Researcher: The target is a bacterial DUF4160 domain-containing protein: MVTVHRAAGFRFIIYVDDHAPAHIHAVGPGEAKIDISGAAPRLVWAHGLTRADVRRVMAIVVEQQAMLLSRWRDIHG

The starting nanobody is: EVQLVESGGGLVQPGGSLTLSCAASGFTFSTNSLAWYRQAPGKKRELVAGIDYSRDTKYMDSVKGRFTISRDNAKNSVYLQMNSLRAEDTAVYYCAAIIAGDENFEYWGQGTLVTVSS

Computed backbone of the complex, before any changes:
């Protein structure tokens, strides 16, 4: 796994052995999976997170989507 | 209106098997993630298994190799096949949907009771 960003008590992770579409795992008090392949990020699932945590995670991913996609391409080609 | 209706719960002996079903309506089933949660008396509700719209699955460690989540997009249904059941699997099992872009991220069914006892 590769930690590509840290914010608000979360680690944003790309797994090297994963597959398309491009996505990010946000790991903190719980975990969320976010699809970043489209025009805007899309929540795939969340577990162990409050609604406020999910909103905070989604806001961070929206802000950082271009960087996260660049890191995804660097890792998966 | 989003609706999730579980069925298939019941009383089963240790080592037995049971299949839970969940029929969904009120949202686009094929593009959203589904999950099974459970809550035993005195415990917090916990994720048992999830399946996303790409059919990637996730399982809690204690059920890996025993439980299988699956989905049938034509029938708007998600299933949990439970094998090699143990007393600690006794719980109310809830079907849940994660609907992207919805203000309330998660929707839940009313639950179905599974009791594993001799």

Modeller: All structures here, and all verdicts on whether a change helps, hurts or leaves binding alone, are computed rather than measured.

Researcher: What does E106A do in the binder's CDR3, numbering sequentially along the chain?

Modeller: The calculation disfavors it, so Glu106 stays. The glutamate only grazes the target's Ala46 and Arg51, yet with alanine the binder has no reliable predicted placement. Such faint contacts do not readily explain the loss.

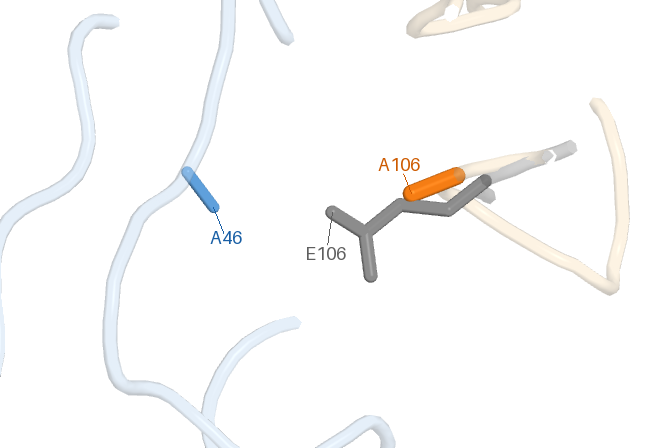
E106A is shown beside target Ala46, with the old side chain gray, the new one orange and the target blue. Here and below, any dashes link polar atoms that lie close in one sampled model; the text follows the consensus of the predictions, so the two can differ.

Researcher: And G101D, in the same loop?

Modeller: This variant is more likely to bind, by the model, and becomes the best design so far. Neither glycine nor aspartate holds a steady contact with the target here. The negative charge may suit an arginine-rich surface, or the loop may become less flexible, but both are inferences.

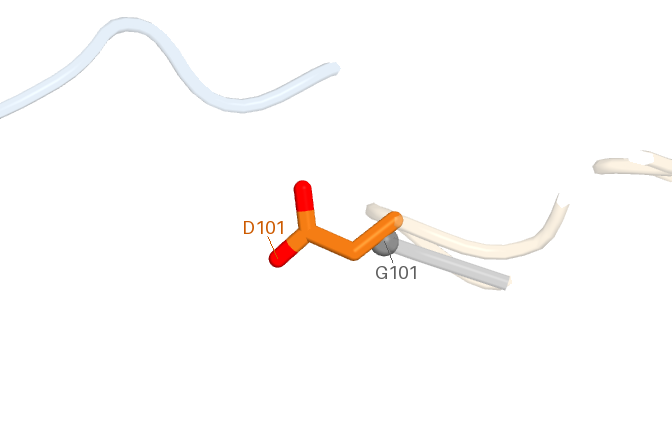
G101D is shown with no target residue close enough to be drawn.

Researcher: How does I98L, also in CDR3, fare?

Modeller: The modelled interaction gets weaker, and Ile98 is retained. Both side chains rest against the target's Leu43 and Trp45, hydrophobic residues on a strand. With size and partners unchanged, the difference may lie in shape, since isoleucine branches closer to the backbone.

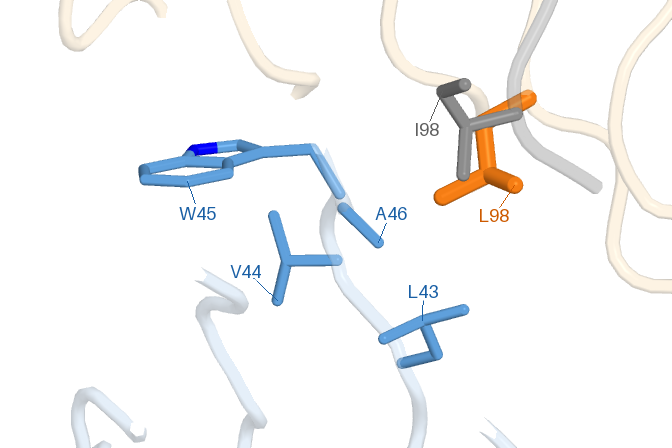
I98L is shown with target Leu43, Val44, Trp45 and Ala46.

Researcher: What about I98A?

Modeller: It is strongly disfavored by the calculation and is dropped. Where isoleucine lies against the target's Leu43 and Trp45, the alanine variant yields no dependable binding arrangement. A methyl group is probably too small to cover that hydrophobic patch.

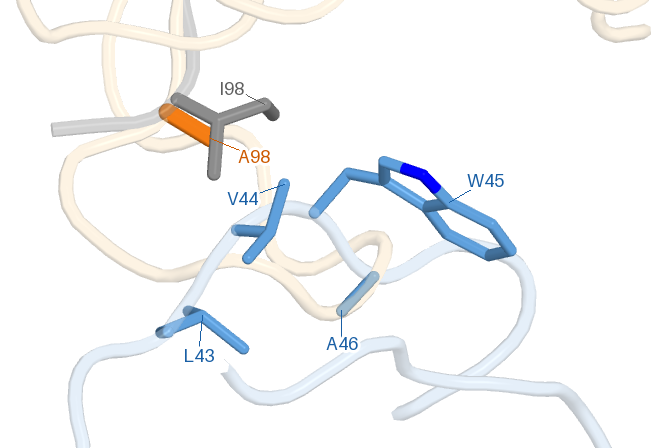
I98A, laid onto the earlier design's pose, is shown with target Leu43, Val44, Trp45 and Ala46.

Researcher: In CDR2, what happens with Y53D?

Modeller: By the model, binding becomes less likely, so Tyr53 stays. The tyrosine hydrogen-bonds to the target's Asp35 and leans on its Val44, while the variant cannot be placed with confidence. Aspartate removes the ring and may bring a repelling charge near Asp35.

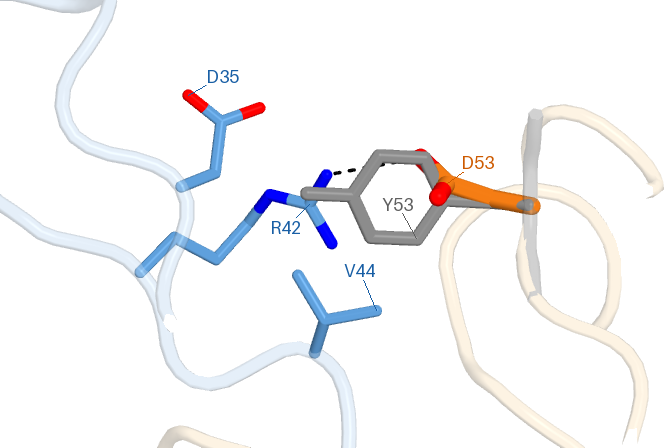
Y53D is shown with target Asp35, Arg42 and Val44.

Researcher: And S54W, next door?

Modeller: The modelled interaction gets much stronger, and Trp54 is carried forward with Asp101. Serine only brushes the target's Pro21, whereas tryptophan spreads across its Pro21, His23, Lys33, Asp35 and Val44. The broad ring plausibly buries surface that serine leaves open. Elsewhere, binder Tyr37 gains a hydrogen bond to target His47, and binder Tyr53 switches its hydrogen bond from target Asp35 to Arg42.

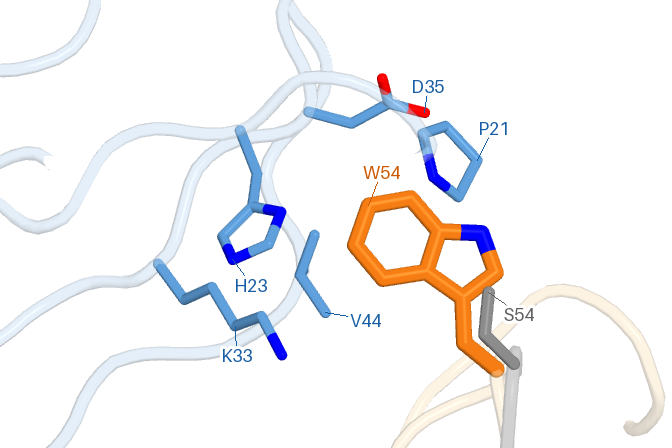
S54W is shown with target Pro21, His23, Lys33, Asp35 and Val44.

Researcher: Back in CDR3, what does F105W do?

Modeller: Predicted binding is about the same, so Phe105 remains. Phenylalanine sits against the target's Leu43 and its helical residues Arg51 and Val54. Tryptophan keeps those and reaches Arg55, while binder Asp101 gains a salt bridge to target Arg42. These additions bring no clear benefit, suggesting that the smaller ring already does the job.

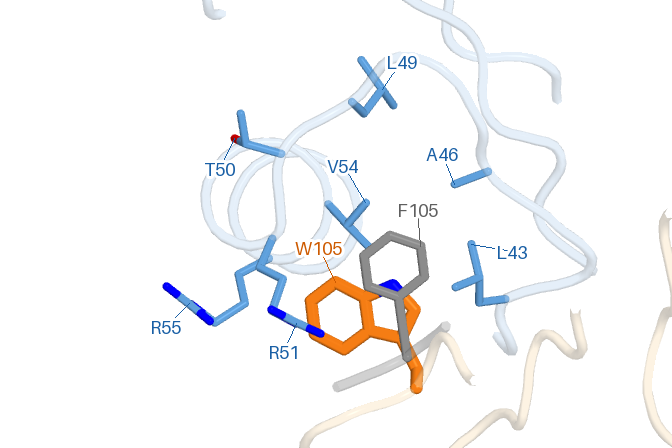
F105W is shown with target residues including Leu43, Arg51, Val54 and Arg55.

Researcher: How about E103L, in that loop too?

Modeller: The calculation favors it, and Leu103 joins the best design so far. Old and new residues alike only skim the target's Arg51 and Arg55, so direct contacts do not explain the gain. However, binder Ala35 and Leu47 now meet target Trp45, and binder Ala100 meets target Leu43. The binder may settle more closely onto the hydrophobic strand.

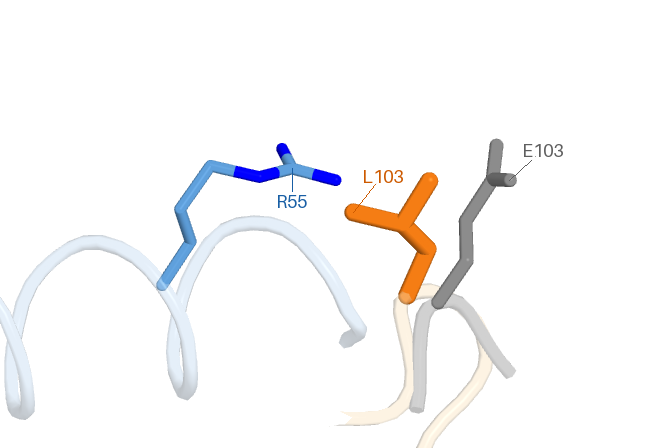
E103L is shown beside target Arg55.

Researcher: What is the result of I98R?

Modeller: The variant is far less likely to bind, by the model, and is discarded. Arginine keeps isoleucine's contact with target Leu43 but loses Trp45. Binder Ala35 and Leu47 also leave Trp45, and binder Asn32 loses its hydrogen bond to target Arg42. A long, charged side chain seems to suit this greasy patch poorly and to disturb its surroundings.

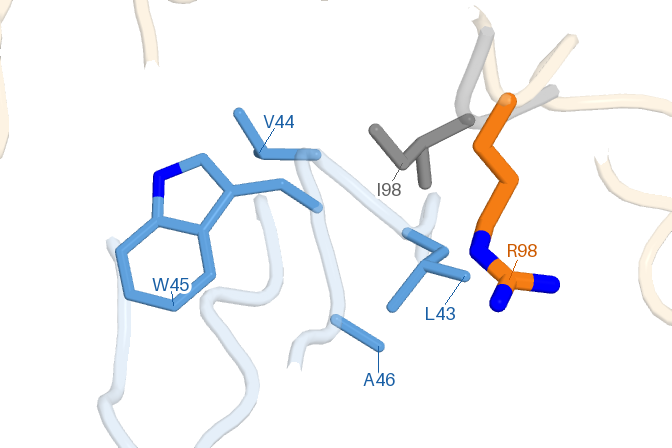
I98R is shown with target Leu43, Val44, Trp45 and Ala46.

Researcher: And A100G, a little further along CDR3?

Modeller: It weakens the modelled interaction, so Ala100 stays. Alanine nestles against the target's Arg42 and Leu43, which glycine hardly reaches. Binder Ala35 and Leu47 also lose target Trp45, and binder Tyr37 no longer presses against target His47. The methyl group may both fill a small space and steady the loop.

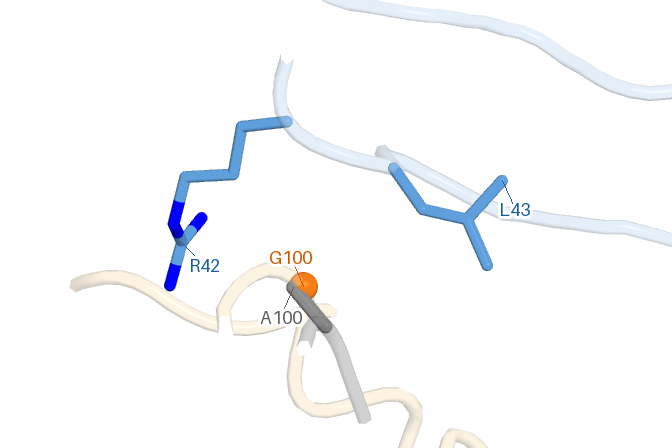
A100G is shown with target Arg42 and Leu43.

Researcher: What does A100V give?

Modeller: Valine is disfavored by the calculation and is not kept. Like alanine, it touches the target's Arg42 and Leu43. Binder Tyr53 now rests on Arg42, but binder Phe105 comes away from Leu43. Taken with glycine, this suggests a space sized for alanine, where extra bulk shifts the neighbours.

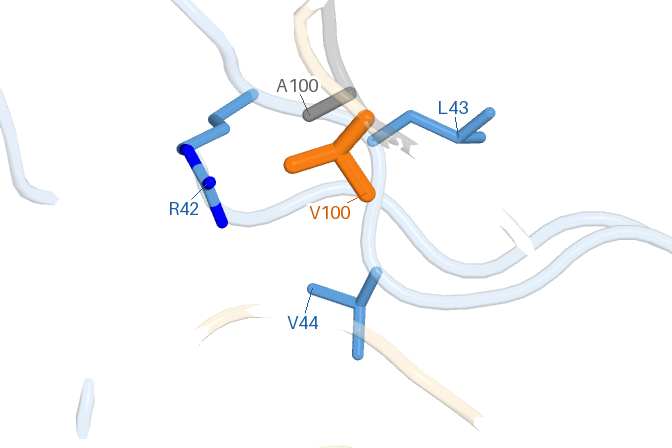
A100V is shown with target Arg42, Leu43 and Val44.

Researcher: Returning to CDR2, what about Y53F?

Modeller: The model rates it less likely to bind, and tyrosine is retained. Phenylalanine preserves the ring's contact with target Val44 but loses the hydrogen bond to target Arg42. Binder Asn32 loses its bond to that arginine too. The hydroxyl therefore appears to support a polar network that the ring alone cannot maintain.

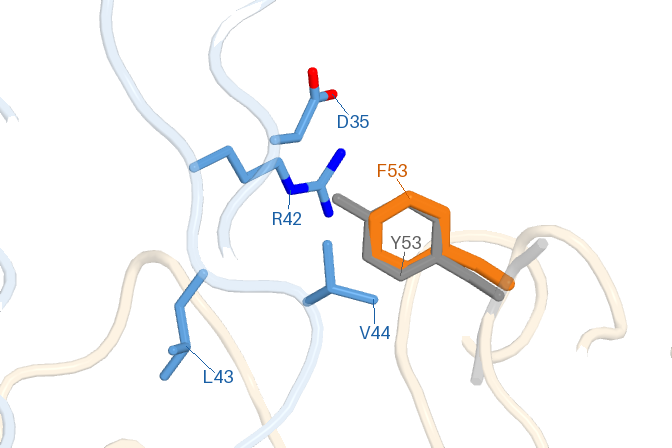
Y53F is shown with target Asp35, Arg42, Leu43 and Val44.

Researcher: How does F105M turn out in CDR3?

Modeller: The modelled interaction gets much weaker, so Phe105 stays. In the best design so far, its ring contacts the target's Leu43, Ala46, Arg51 and Val54, and methionine keeps only Arg51. Binder Leu103 picks up target Arg55, and binder Asn104 picks up Leu43 and Val54. Meanwhile binder Ile98 loses Leu43, and binder Ala35 and Leu47 lose target Trp45. A flexible chain apparently cannot replace a flat ring between strand and helix.

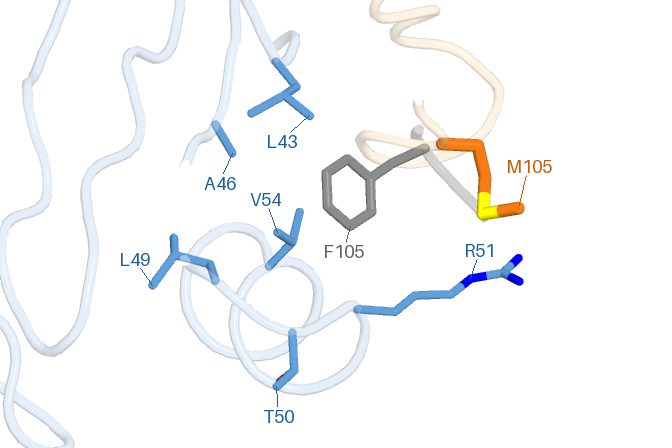
F105M is shown with target residues including Leu43, Ala46, Arg51 and Val54.

Researcher: And Y53R in CDR2?

Modeller: The calculation disfavors it, leaving Tyr53 in place. Arginine forms a salt bridge with target Asp35, but gives up tyrosine's contact with target Val44 and puts positive charge near target Arg42 in place of a hydrogen bond. Binder Thr31 and Asn32 also lose their bonds to Arg42. Repulsion and lost contacts probably outweigh the new charge pair.

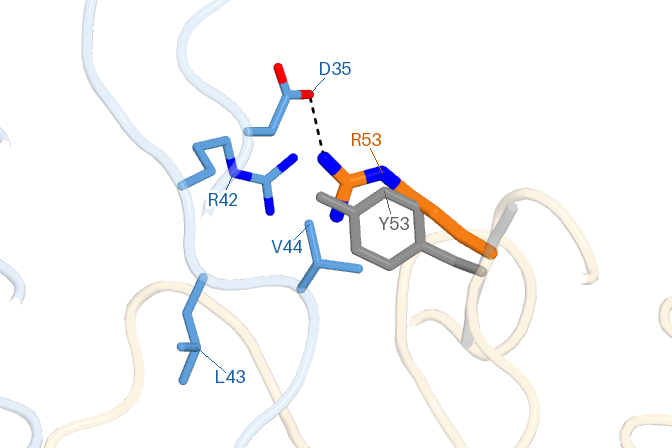
Y53R is shown with target Asp35, Arg42, Leu43 and Val44.

Researcher: What happens with I98F in CDR3?

Modeller: Binding is less likely, by the model, so isoleucine remains. Phenylalanine keeps the target's Trp45 but trades its Leu43 for His47, and binder Ala35 and Leu47 lose touch with Trp45. Alongside leucine, alanine and arginine, this implies that the position depends on shape as well as hydrophobicity.

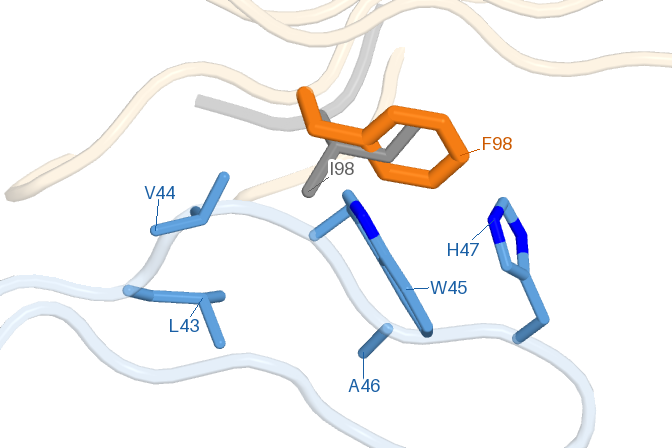
I98F is shown with target residues including Leu43, Trp45 and His47.

Researcher: What does E106F do?

Modeller: It strengthens the modelled interaction and is carried forward. Glu106 has no lasting target contact in the best design so far, while phenylalanine lies against the target's Ala46 and Val54. The backbones of binder Leu103 and Asn104 gain hydrogen bonds to target Arg55 and Arg51, respectively, and binder Phe105 shifts from Arg51 to Arg55. Since alanine here is disfavored, albeit in the starting design, the gain probably owes more to the ring than to removing the charge.

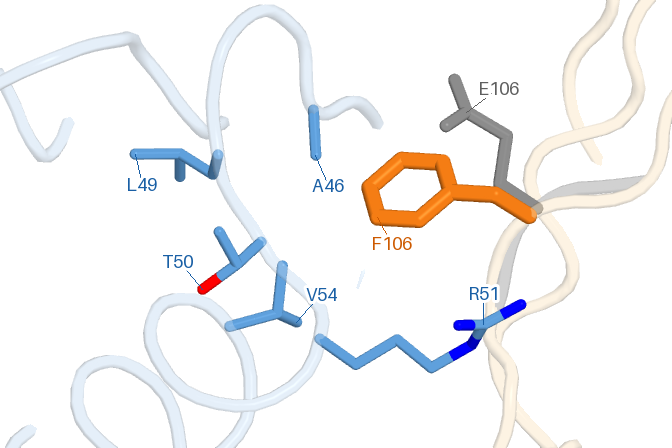
E106F is shown with target residues including Ala46, Arg51 and Val54.

Researcher: In CDR1, how does T31S fare?

Modeller: The calculation has no clear preference, and Thr31 stays. Both residues hydrogen-bond to target Arg42 through the binder's backbone, which is presumably why losing a side-chain methyl matters little.

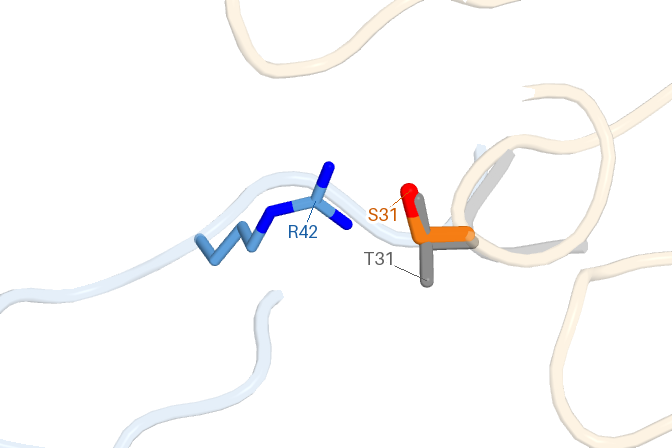
T31S is shown beside target Arg42.

Researcher: And F105Y in CDR3?

Modeller: The modelled interaction holds about level, so phenylalanine is kept. Either ring rests on the target's Leu43, Val54 and Arg55, although with tyrosine the backbone of binder Asn104 loses its bond to target Arg51. Together with tryptophan and methionine, this points to a need for an aromatic ring, with latitude over which one.

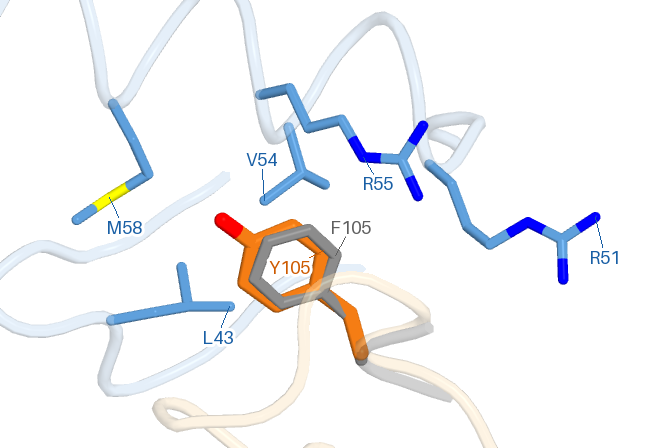
F105Y is shown with target Leu43, Arg51, Val54, Arg55 and Met58.

Researcher: What about L103Q?

Modeller: It is about as likely to bind, by the model, and Leu103 remains. Leucine and glutamine make the same backbone hydrogen bond to target Arg55. Since a neutral polar side chain serves as well, the earlier gain from E103L may reflect removing glutamate more than adding a hydrophobic group.

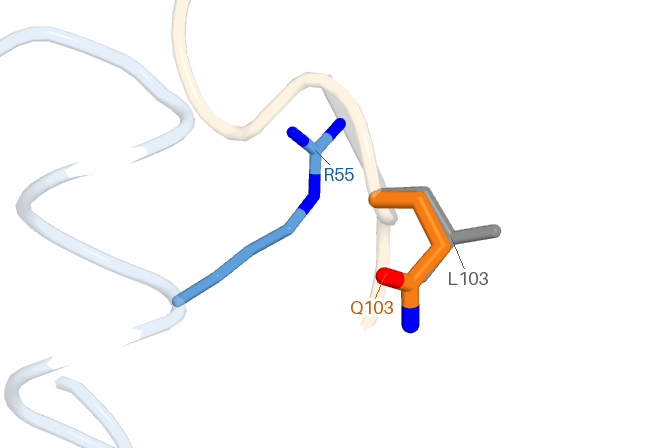
L103Q is shown beside target Arg55.

Researcher: Which design is best overall?

Modeller: The one carrying S54W, G101D, E103L and E106F. By the model it is far more likely to bind than the starting nanobody, and its interface is predicted with confidence.

Its sequence is: EVQLVESGGGLVQPGGSLTLSCAASGFTFSTNSLAWYRQAPGKKRELVAGIDYWRDTKYMDSVKGRFTISRDNAKNSVYLQMNSLRAEDTAVYYCAAIIADDLNFFYWGQGTLVTVSS

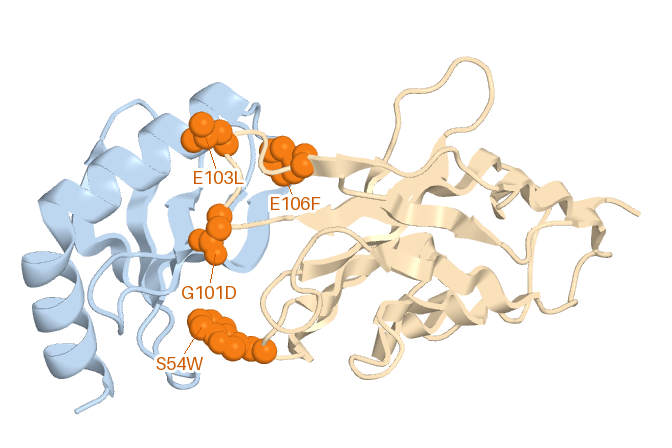
The final complex is shown with the target pale blue, the binder pale orange and the side chains that differ from the start as orange spheres.

Researcher: What does this target want from a binder?

Modeller: The predictions favor a close hydrophobic fit around the target's Leu43 and Trp45, with isoleucine at binder position 98 and alanine at 100. They also favor aromatic rings: tryptophan at 54 over the target's Pro21, His23 and Lys33, phenylalanine, tyrosine or tryptophan at 105 between its Leu43 and Val54, and phenylalanine at 106 against its Ala46 and Val54.

Polar contacts surround these. Target Arg42 hydrogen-bonds with binder Tyr53, Asn32 and the Thr31 backbone, and pairs with binder Asp101 in the final design. Binder Asp52 and Asp56 form salt bridges with target Lys33, as binder Lys58 does with target Glu31, though no variant tests them. Binder positions 31 and 103 bond through their backbones and tolerate serine and glutamine, respectively.

The predictions argue against reshaping or charging binder position 98, shrinking or enlarging 100, removing the ring at 105, putting alanine at 106, and replacing Tyr53 with a charged residue or a ring that lacks its hydroxyl.